# Nanobody variants against a PadR family transcriptional regulator

Target, a PadR family transcriptional regulator: MDLENAKAQMRKGVLEMCVLAVIAEGETYPPEIMKKLEWTNLIVKEGTLYPLLIRLKNDGLVDYIWREGEKGPPRKYFTVSEQGRQFLSELTESWDQLVHSVNQTIKNGTGPTESDNKRKRKTDTPPKPLNIEPLPPEA

Starting nanobody, numbered sequentially along the chain: EVQLVESGGGLVQPGRSLTLSCAASGSLPDYDVYGWYRQAPGKQRELVAAIQDSDTNYADSVKGRFTISRDNAKNSIYLQMNSLRPEDTALYYCARIDWGDDDDVYWGQGTQVTVSS

In silico complex, binder last:
Amino acid sequence: MDLENAKAQMRKGVLEMCVLAVIAEGETYPPEIMKKLEWTNLIVKEGTLYPLLIRLKNDGLVDYIWREGEKGPPRKYFTVSEQGRQFLSELTESWDQLVHSVNQTIKNGTGPTESDNKRKRKTDTPPKPLNIEPLPPEA
Amino acid sequence: EVQLVESGGGLVQPGRSLTLSCAASGSLPDYDVYGWYRQAPGKQRELVAAIQDSDTNYADSVKGRFTISRDNAKNSIYLQMNSLRPEDTALYYCARIDWGDDDDVYWGQGTQVTVSS
Repeated sequence: MDLENAKAQMRKGVLEMCVLAVIAEGETYPPEIMKKLEWTNLIVKEGTLYPLLIRLKNDGLVDYIWREGEKGPPRKYFTVSEQGRQFLSELTESWDQLVHSVNQTIKNGTGPTESDNKRKRKTDTPPKPLNIEPLPPEA
Repeated sequence: EVQLVESGGGLVQPGRSLTLSCAASGSLPDYDVYGWYRQAPGKQRELVAAIQDSDTNYADSVKGRFTISRDNAKNSIYLQMNSLRPEDTALYYCARIDWGDDDDVYWGQGTQVTVSS
């Protein structure tokens, strides 16, 4: 139970960026968004995706129109706004830096620190500081 | 397997009002699209109104006269039709479009609305 909740919290932290990235690829509609995310093993439920799309719209990052084919059902088709495209670009850069910092931290913490034992009596070069960017504000 | 049952159709005079109801056999998730369609004899089925959550969309021919609404407590979708005209005569269908399924629209059996003197 606690592990599944922890996994869910991690996914929520990145789901908005992934949804925005899918919409930025071109005009799309919600079932297609869900399929594309599923293909990358990021499964999203309707109850999670819908509020997120409304939030993106209210934040000015996406727009939508109602569309009806000649005999098909009406659907909302989403596009990324110019503000949304800029937001995604900056967020992607921040994500890349965060992934690097997290991977460095995990790598350093997963095994014995043989270097520390060998270097306690020798001159050590300090490791480079980890560059950790702040996460976007919660909510 | 959600089932949709329309009611409220009938014969009415031009200028009068009618309320159609669509009772669903289960809950109405906010993320699905619900709509009213109509089909007059010899014509293609056309969208009249759609609702998702609280967002609505109307055909131009009914704007200002028809109002779609939903009542989640009663698992029902409504179409309030005011200022009815003879060209509104049709078989009216309630529809549900599943959020996650491209292929499936669930249809009710339809209810007839006839606007005539």

All structures and binding outcomes described here were computational predictions, not measurements.

## Trial 1: D55Q

Binder Asp55 in CDR2 hydrogen-bonded to target Tyr64, rested against Trp66 and formed a salt bridge with Lys76. Upon D55Q, the complex was predicted to form less readily. No reliable pose emerged, but neutral glutamine would probably forfeit the salt bridge.

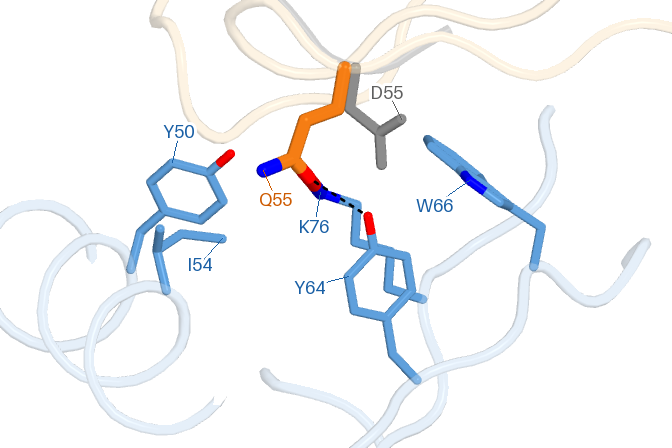
D55Q with target Tyr50, Ile54, Tyr64, Trp66 and Lys76, showing the old side chain in gray, the new in orange and the target in blue. Only one of the repeated predictions is pictured each time, with dashes for its possible hydrogen bonds; the text counts only contacts that most of the models share.

## Trial 2: T56Y

Binder Thr56 in CDR2 only grazed target Trp66. With T56Y, the modelled grip on the target stayed about the same. Tyrosine made equally little contact, suggesting that its ring added nothing to the interface.

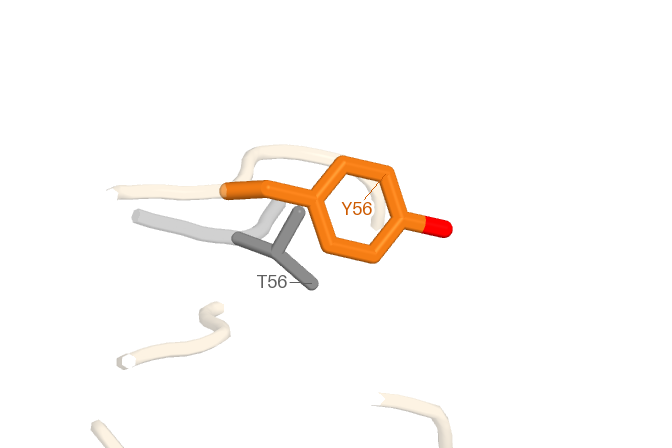
T56Y, with no target residue near enough to draw.

## Trial 3: T56N

The same threonine, at the fringe of target Trp66, became asparagine. Where T56N was made, predicted affinity was preserved. Asparagine also scarcely reached Trp66, consistent with a peripheral position. Neither mutation at position 56 was kept.

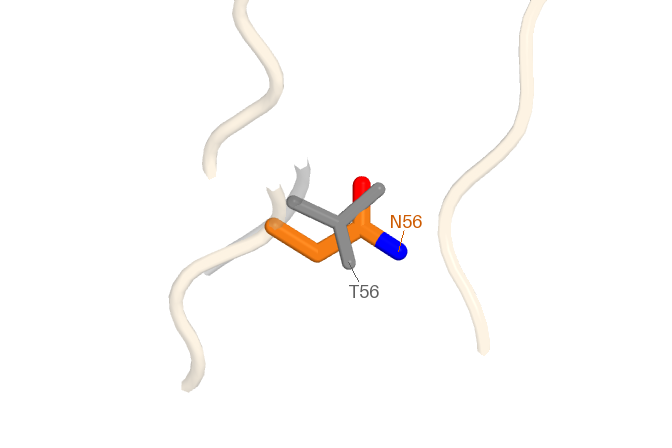
T56N, with no target residue within drawing distance.

## Trial 4: I97P

Binder Ile97 in CDR3 lay against target Pro73. Versus the parent sequence, the I97P variant was predicted to be an equally good binder, and it was not retained. Proline kept that contact, so isoleucine's branched side chain appeared dispensable.

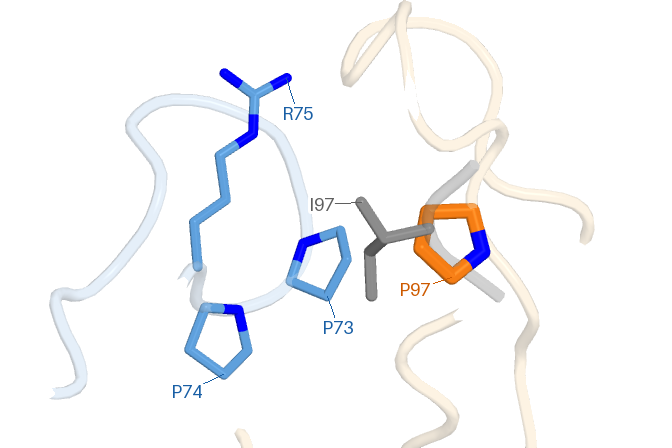
I97P beside target Pro73, Pro74 and Arg75.

## Trial 5: Q52W

Binder Gln52 in CDR2 sat among target Tyr50, Trp66 and Lys76, hydrogen-bonding to the lysine. Upon Q52W, the modelled complex formed less readily. The variant could not be placed with confidence. Tryptophan may have been too bulky, and it lacked an amide oxygen to accept the lysine's hydrogen bond.

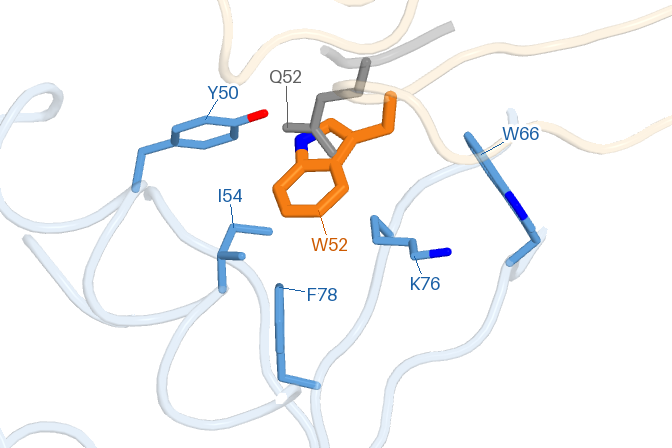
Q52W among target Tyr50, Ile54, Trp66, Lys76 and Phe78.

## Trial 6: D55Y

Tyrosine replaced binder Asp55, the partner of target Tyr64, Trp66 and Lys76. With D55Y, the binder was predicted to grip the target worse. Its pose was uncertain, but a ring apparently substituted for the small, charged aspartate no better than glutamine had.

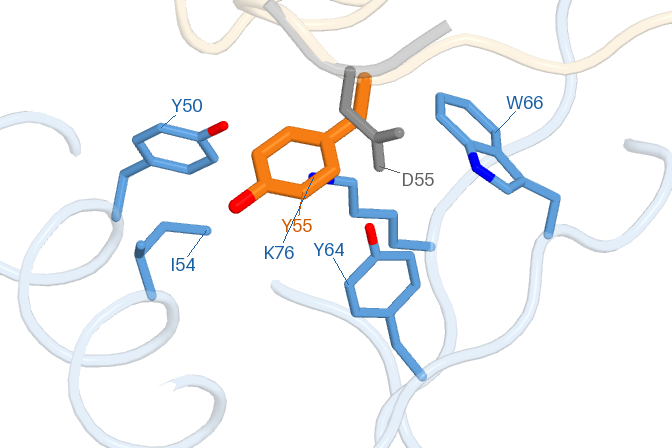
D55Y with target Tyr50, Ile54, Tyr64, Trp66 and Lys76.

## Trial 7: A50W

Binder Ala50 in CDR2 touched only target Pro74. Where A50W was made, computed affinity climbed. Tryptophan reached target Trp66 as well as Pro74, although binder Asp55 stopped packing against target Lys76. The indole probably covered nonpolar surface beyond a methyl group's reach. A50W entered the parent sequence.

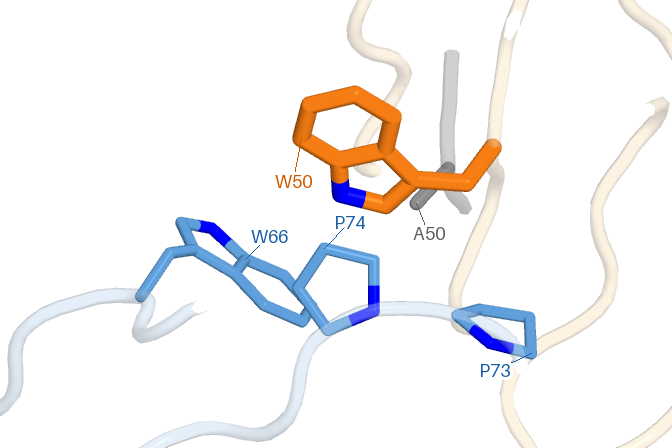
A50W beside target Trp66, Pro73 and Pro74.

## Trial 8: W99Y

Binder Trp99 in CDR3 nestled against Pro30, Glu46, Leu49, Tyr50 and Leu53 on the target's helices. Versus the parent sequence, the W99Y variant was expected to bind equally well. Tyrosine lost Leu53 but kept the rest and gained a backbone hydrogen bond to target Arg75, suggesting that a single ring sufficed. Trp99 stayed in the parent sequence.

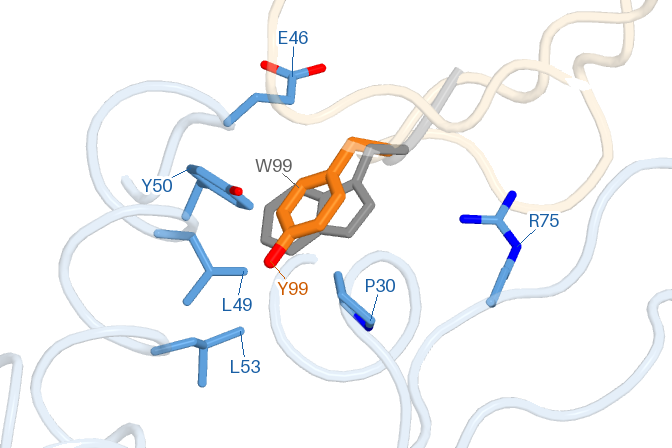
W99Y among target Pro30, Glu46, Leu49, Tyr50, Leu53 and Arg75.

## Trial 9: A95E

Binder Ala95, at the base of CDR3, contacted target Pro73. Upon A95E, the complex was predicted to form less readily. Glutamate still touched Pro73, and binder Asp55 again packed against target Lys76. However, binder Val105 lost target Lys71, and binder Asp98 lay near the like-charged target Glu46. A carboxylate probably suited this nonpolar contact poorly.

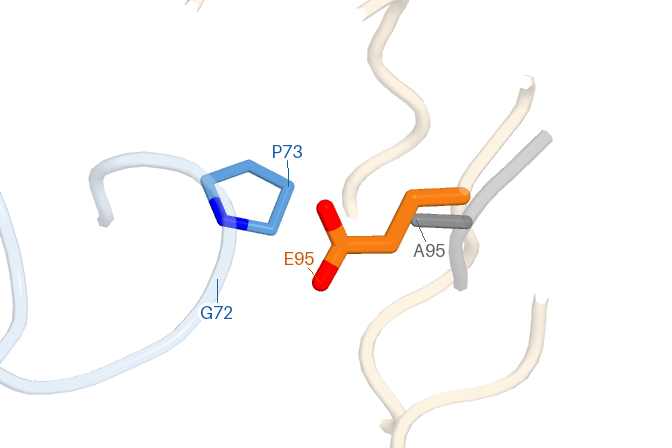
A95E beside target Gly72 and Pro73.

## Trial 10: W99Q

Glutamine replaced binder Trp99 at the target patch of Pro30, Glu46, Leu49, Tyr50 and Leu53. With W99Q, the modelled grip was far worse. No dependable pose resulted. A flexible, polar side chain presumably could not cover this largely hydrophobic surface as a ring did.

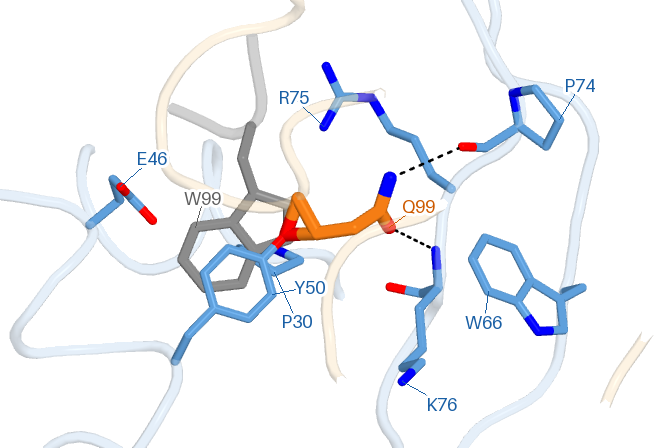
W99Q with target Pro30, Glu46, Tyr50, Trp66, Pro74, Arg75 and Lys76.

## Trial 11: D55Y in the A50W background

With Trp50 present, binder Asp55 touched and hydrogen-bonded to target Trp66. Where D55Y was made in this background, predicted affinity fell sharply. The pose was again unreliable, but the outcome suggested that aspartate's size or charge still mattered despite its altered contacts.

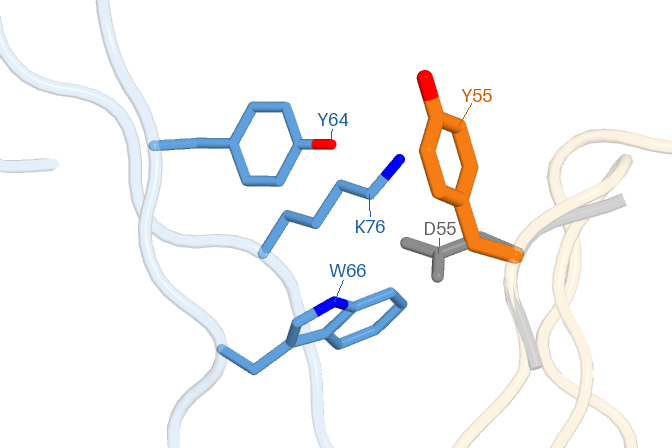
D55Y laid onto the earlier design's pose, with target Tyr64, Trp66 and Lys76.

## Trial 12: Y31G

Binder Tyr31 in CDR1 covered target Glu46, Gly47 and Tyr50. Versus the parent sequence, the Y31G variant was predicted to be a much weaker binder. It had no trustworthy pose. Removing the ring probably cost the packing along this target helix.

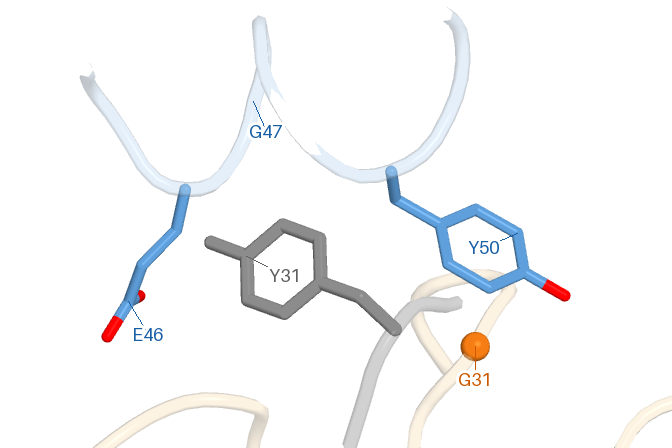
Y31G beside target Glu46, Gly47 and Tyr50.

## Trial 13: D53Q

Binder Asp53 in CDR2 leaned on target Tyr50 and hydrogen-bonded to it. Upon D53Q, the modelled complex formed far less readily. New contacts could not be assigned confidently, but the longer, neutral glutamine may have failed to reproduce that bond.

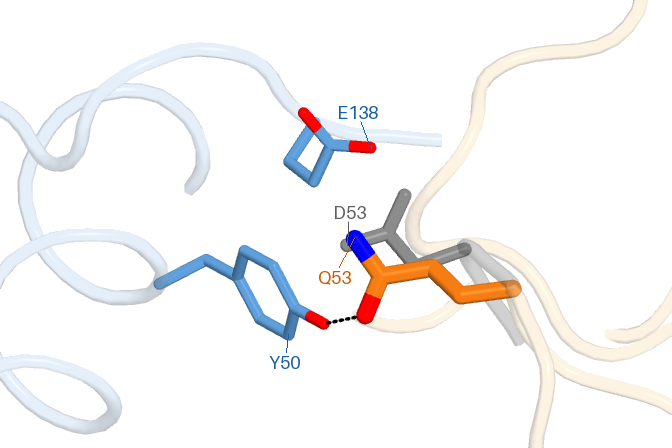
D53Q with target Tyr50 and Glu138.

## Trial 14: V105W

Binder Val105 in CDR3 met Lys71 and Gly72 in a target loop. With V105W, the binder was expected to grip the target worse. Tryptophan contacted Gly72 and Pro73 but not Lys71, so its bulk possibly fitted the loop less well.

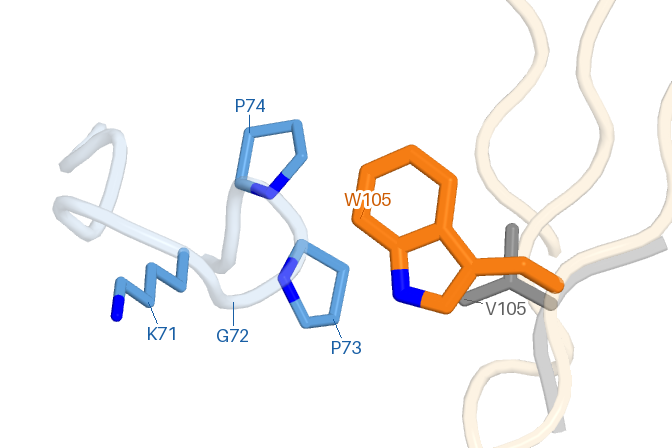
V105W beside target Lys71, Gly72, Pro73 and Pro74.

## Trial 15: I97G

In the parent sequence, binder Ile97 now touched target Pro73 and Arg75. Where I97G was made, computed affinity climbed. Glycine only brushed Pro73, while binder Asp103 gained a salt bridge to target Lys71. Binder Tyr37 lost its packing against target Gly72, and binder Asp98 came near target Glu46. Removing the side chain, which proline had only reshaped, may have let CDR3 settle more favorably. I97G was carried forward with A50W.

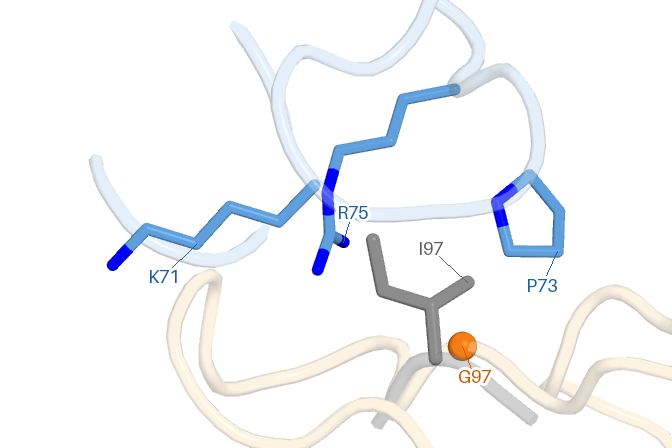
I97G beside target Lys71, Pro73 and Arg75.

## Trial 16: D98H

Binder Asp98 in CDR3 lay near the negative charge of target Glu46 and made a backbone hydrogen bond to Arg75. Versus the parent sequence, the D98H variant was predicted to bind about as well. Histidine hydrogen-bonded to Glu46, but binder Trp99 lost its backbone bond to target Arg75, and binder Asp102 its packing against target Tyr29. Gains and losses perhaps cancelled, and Asp98 was kept.

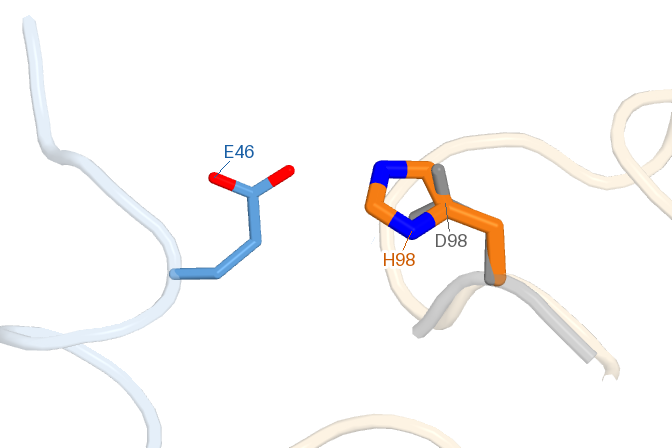
D98H beside target Glu46.

## Trial 17: W50L

Binder Trp50 spanned target Trp66 and Pro74. Upon W50L, the complex was predicted to form less readily. Leucine touched both residues too, so the contacts alone did not explain the result. Like alanine, it probably covered less surface than the indole.

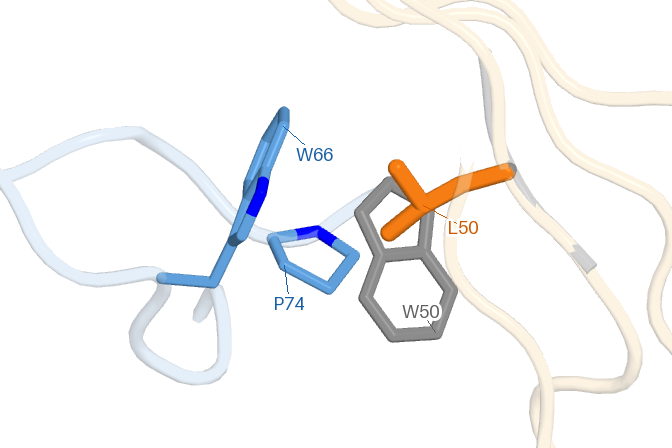
W50L with target Trp66 and Pro74.

## Trial 18: W99F

Binder Trp99 still contacted target Pro30, Glu46, Leu49, Tyr50 and Leu53, now with a backbone hydrogen bond to Arg75. With W99F, the binder was predicted to grip the target better, and the mutation was kept. Phenylalanine retained everything except Leu53, so no added contact explained the gain. A compact ring without tyrosine's hydroxyl may have suited the patch best, although tyrosine was tried before I97G.

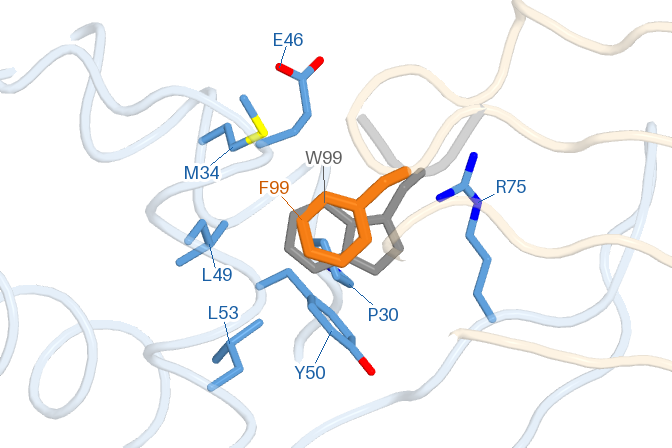
W99F among target Pro30, Met34, Glu46, Leu49, Tyr50, Leu53 and Arg75.

## A50W, I97G and W99F together

The best design carried these three mutations. It was predicted to bind far better than the starting nanobody, with a confidently modelled interface.

Final sequence: EVQLVESGGGLVQPGRSLTLSCAASGSLPDYDVYGWYRQAPGKQRELVAWIQDSDTNYADSVKGRFTISRDNAKNSIYLQMNSLRPEDTALYYCARGDFGDDDDVYWGQGTQVTVSS

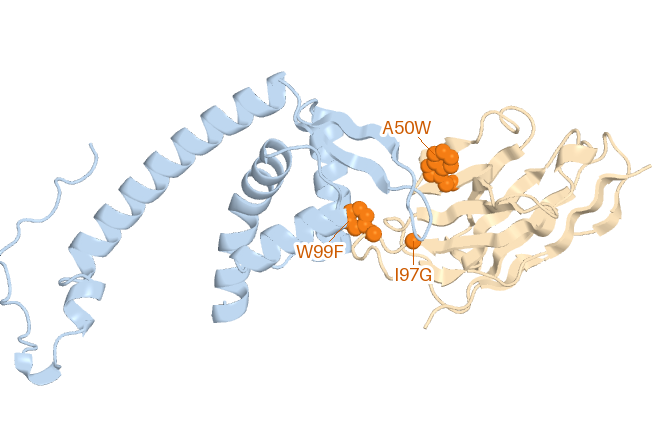
The whole final complex, with the target in pale blue, the binder in pale orange and the side chains that differ from the start as orange spheres.

## What the predictions favored

The predictions favored aromatic binder residues on two target surfaces. Tyr31 and Phe99 covered the helical face around target Glu46 and Tyr50, while binder Trp50 spanned target Trp66 and Pro74. In CDR2, they favored polar partners: Gln52 for target Lys76, Asp53 for target Tyr50, and Asp55 for target Tyr64 and Lys76. Against the target loop from Lys71 to Pro74, the small, uncharged binder residues Ala95, Gly97 and Val105 fared best.

The changes to avoid, by the same predictions, were removing the ring at binder position 31, 50 or 99, replacing the aspartate at 53 or 55, placing tryptophan at 52 or 105, and introducing glutamate at 95. Positions 56 and 98 tolerated the mutations tried, without a predicted gain.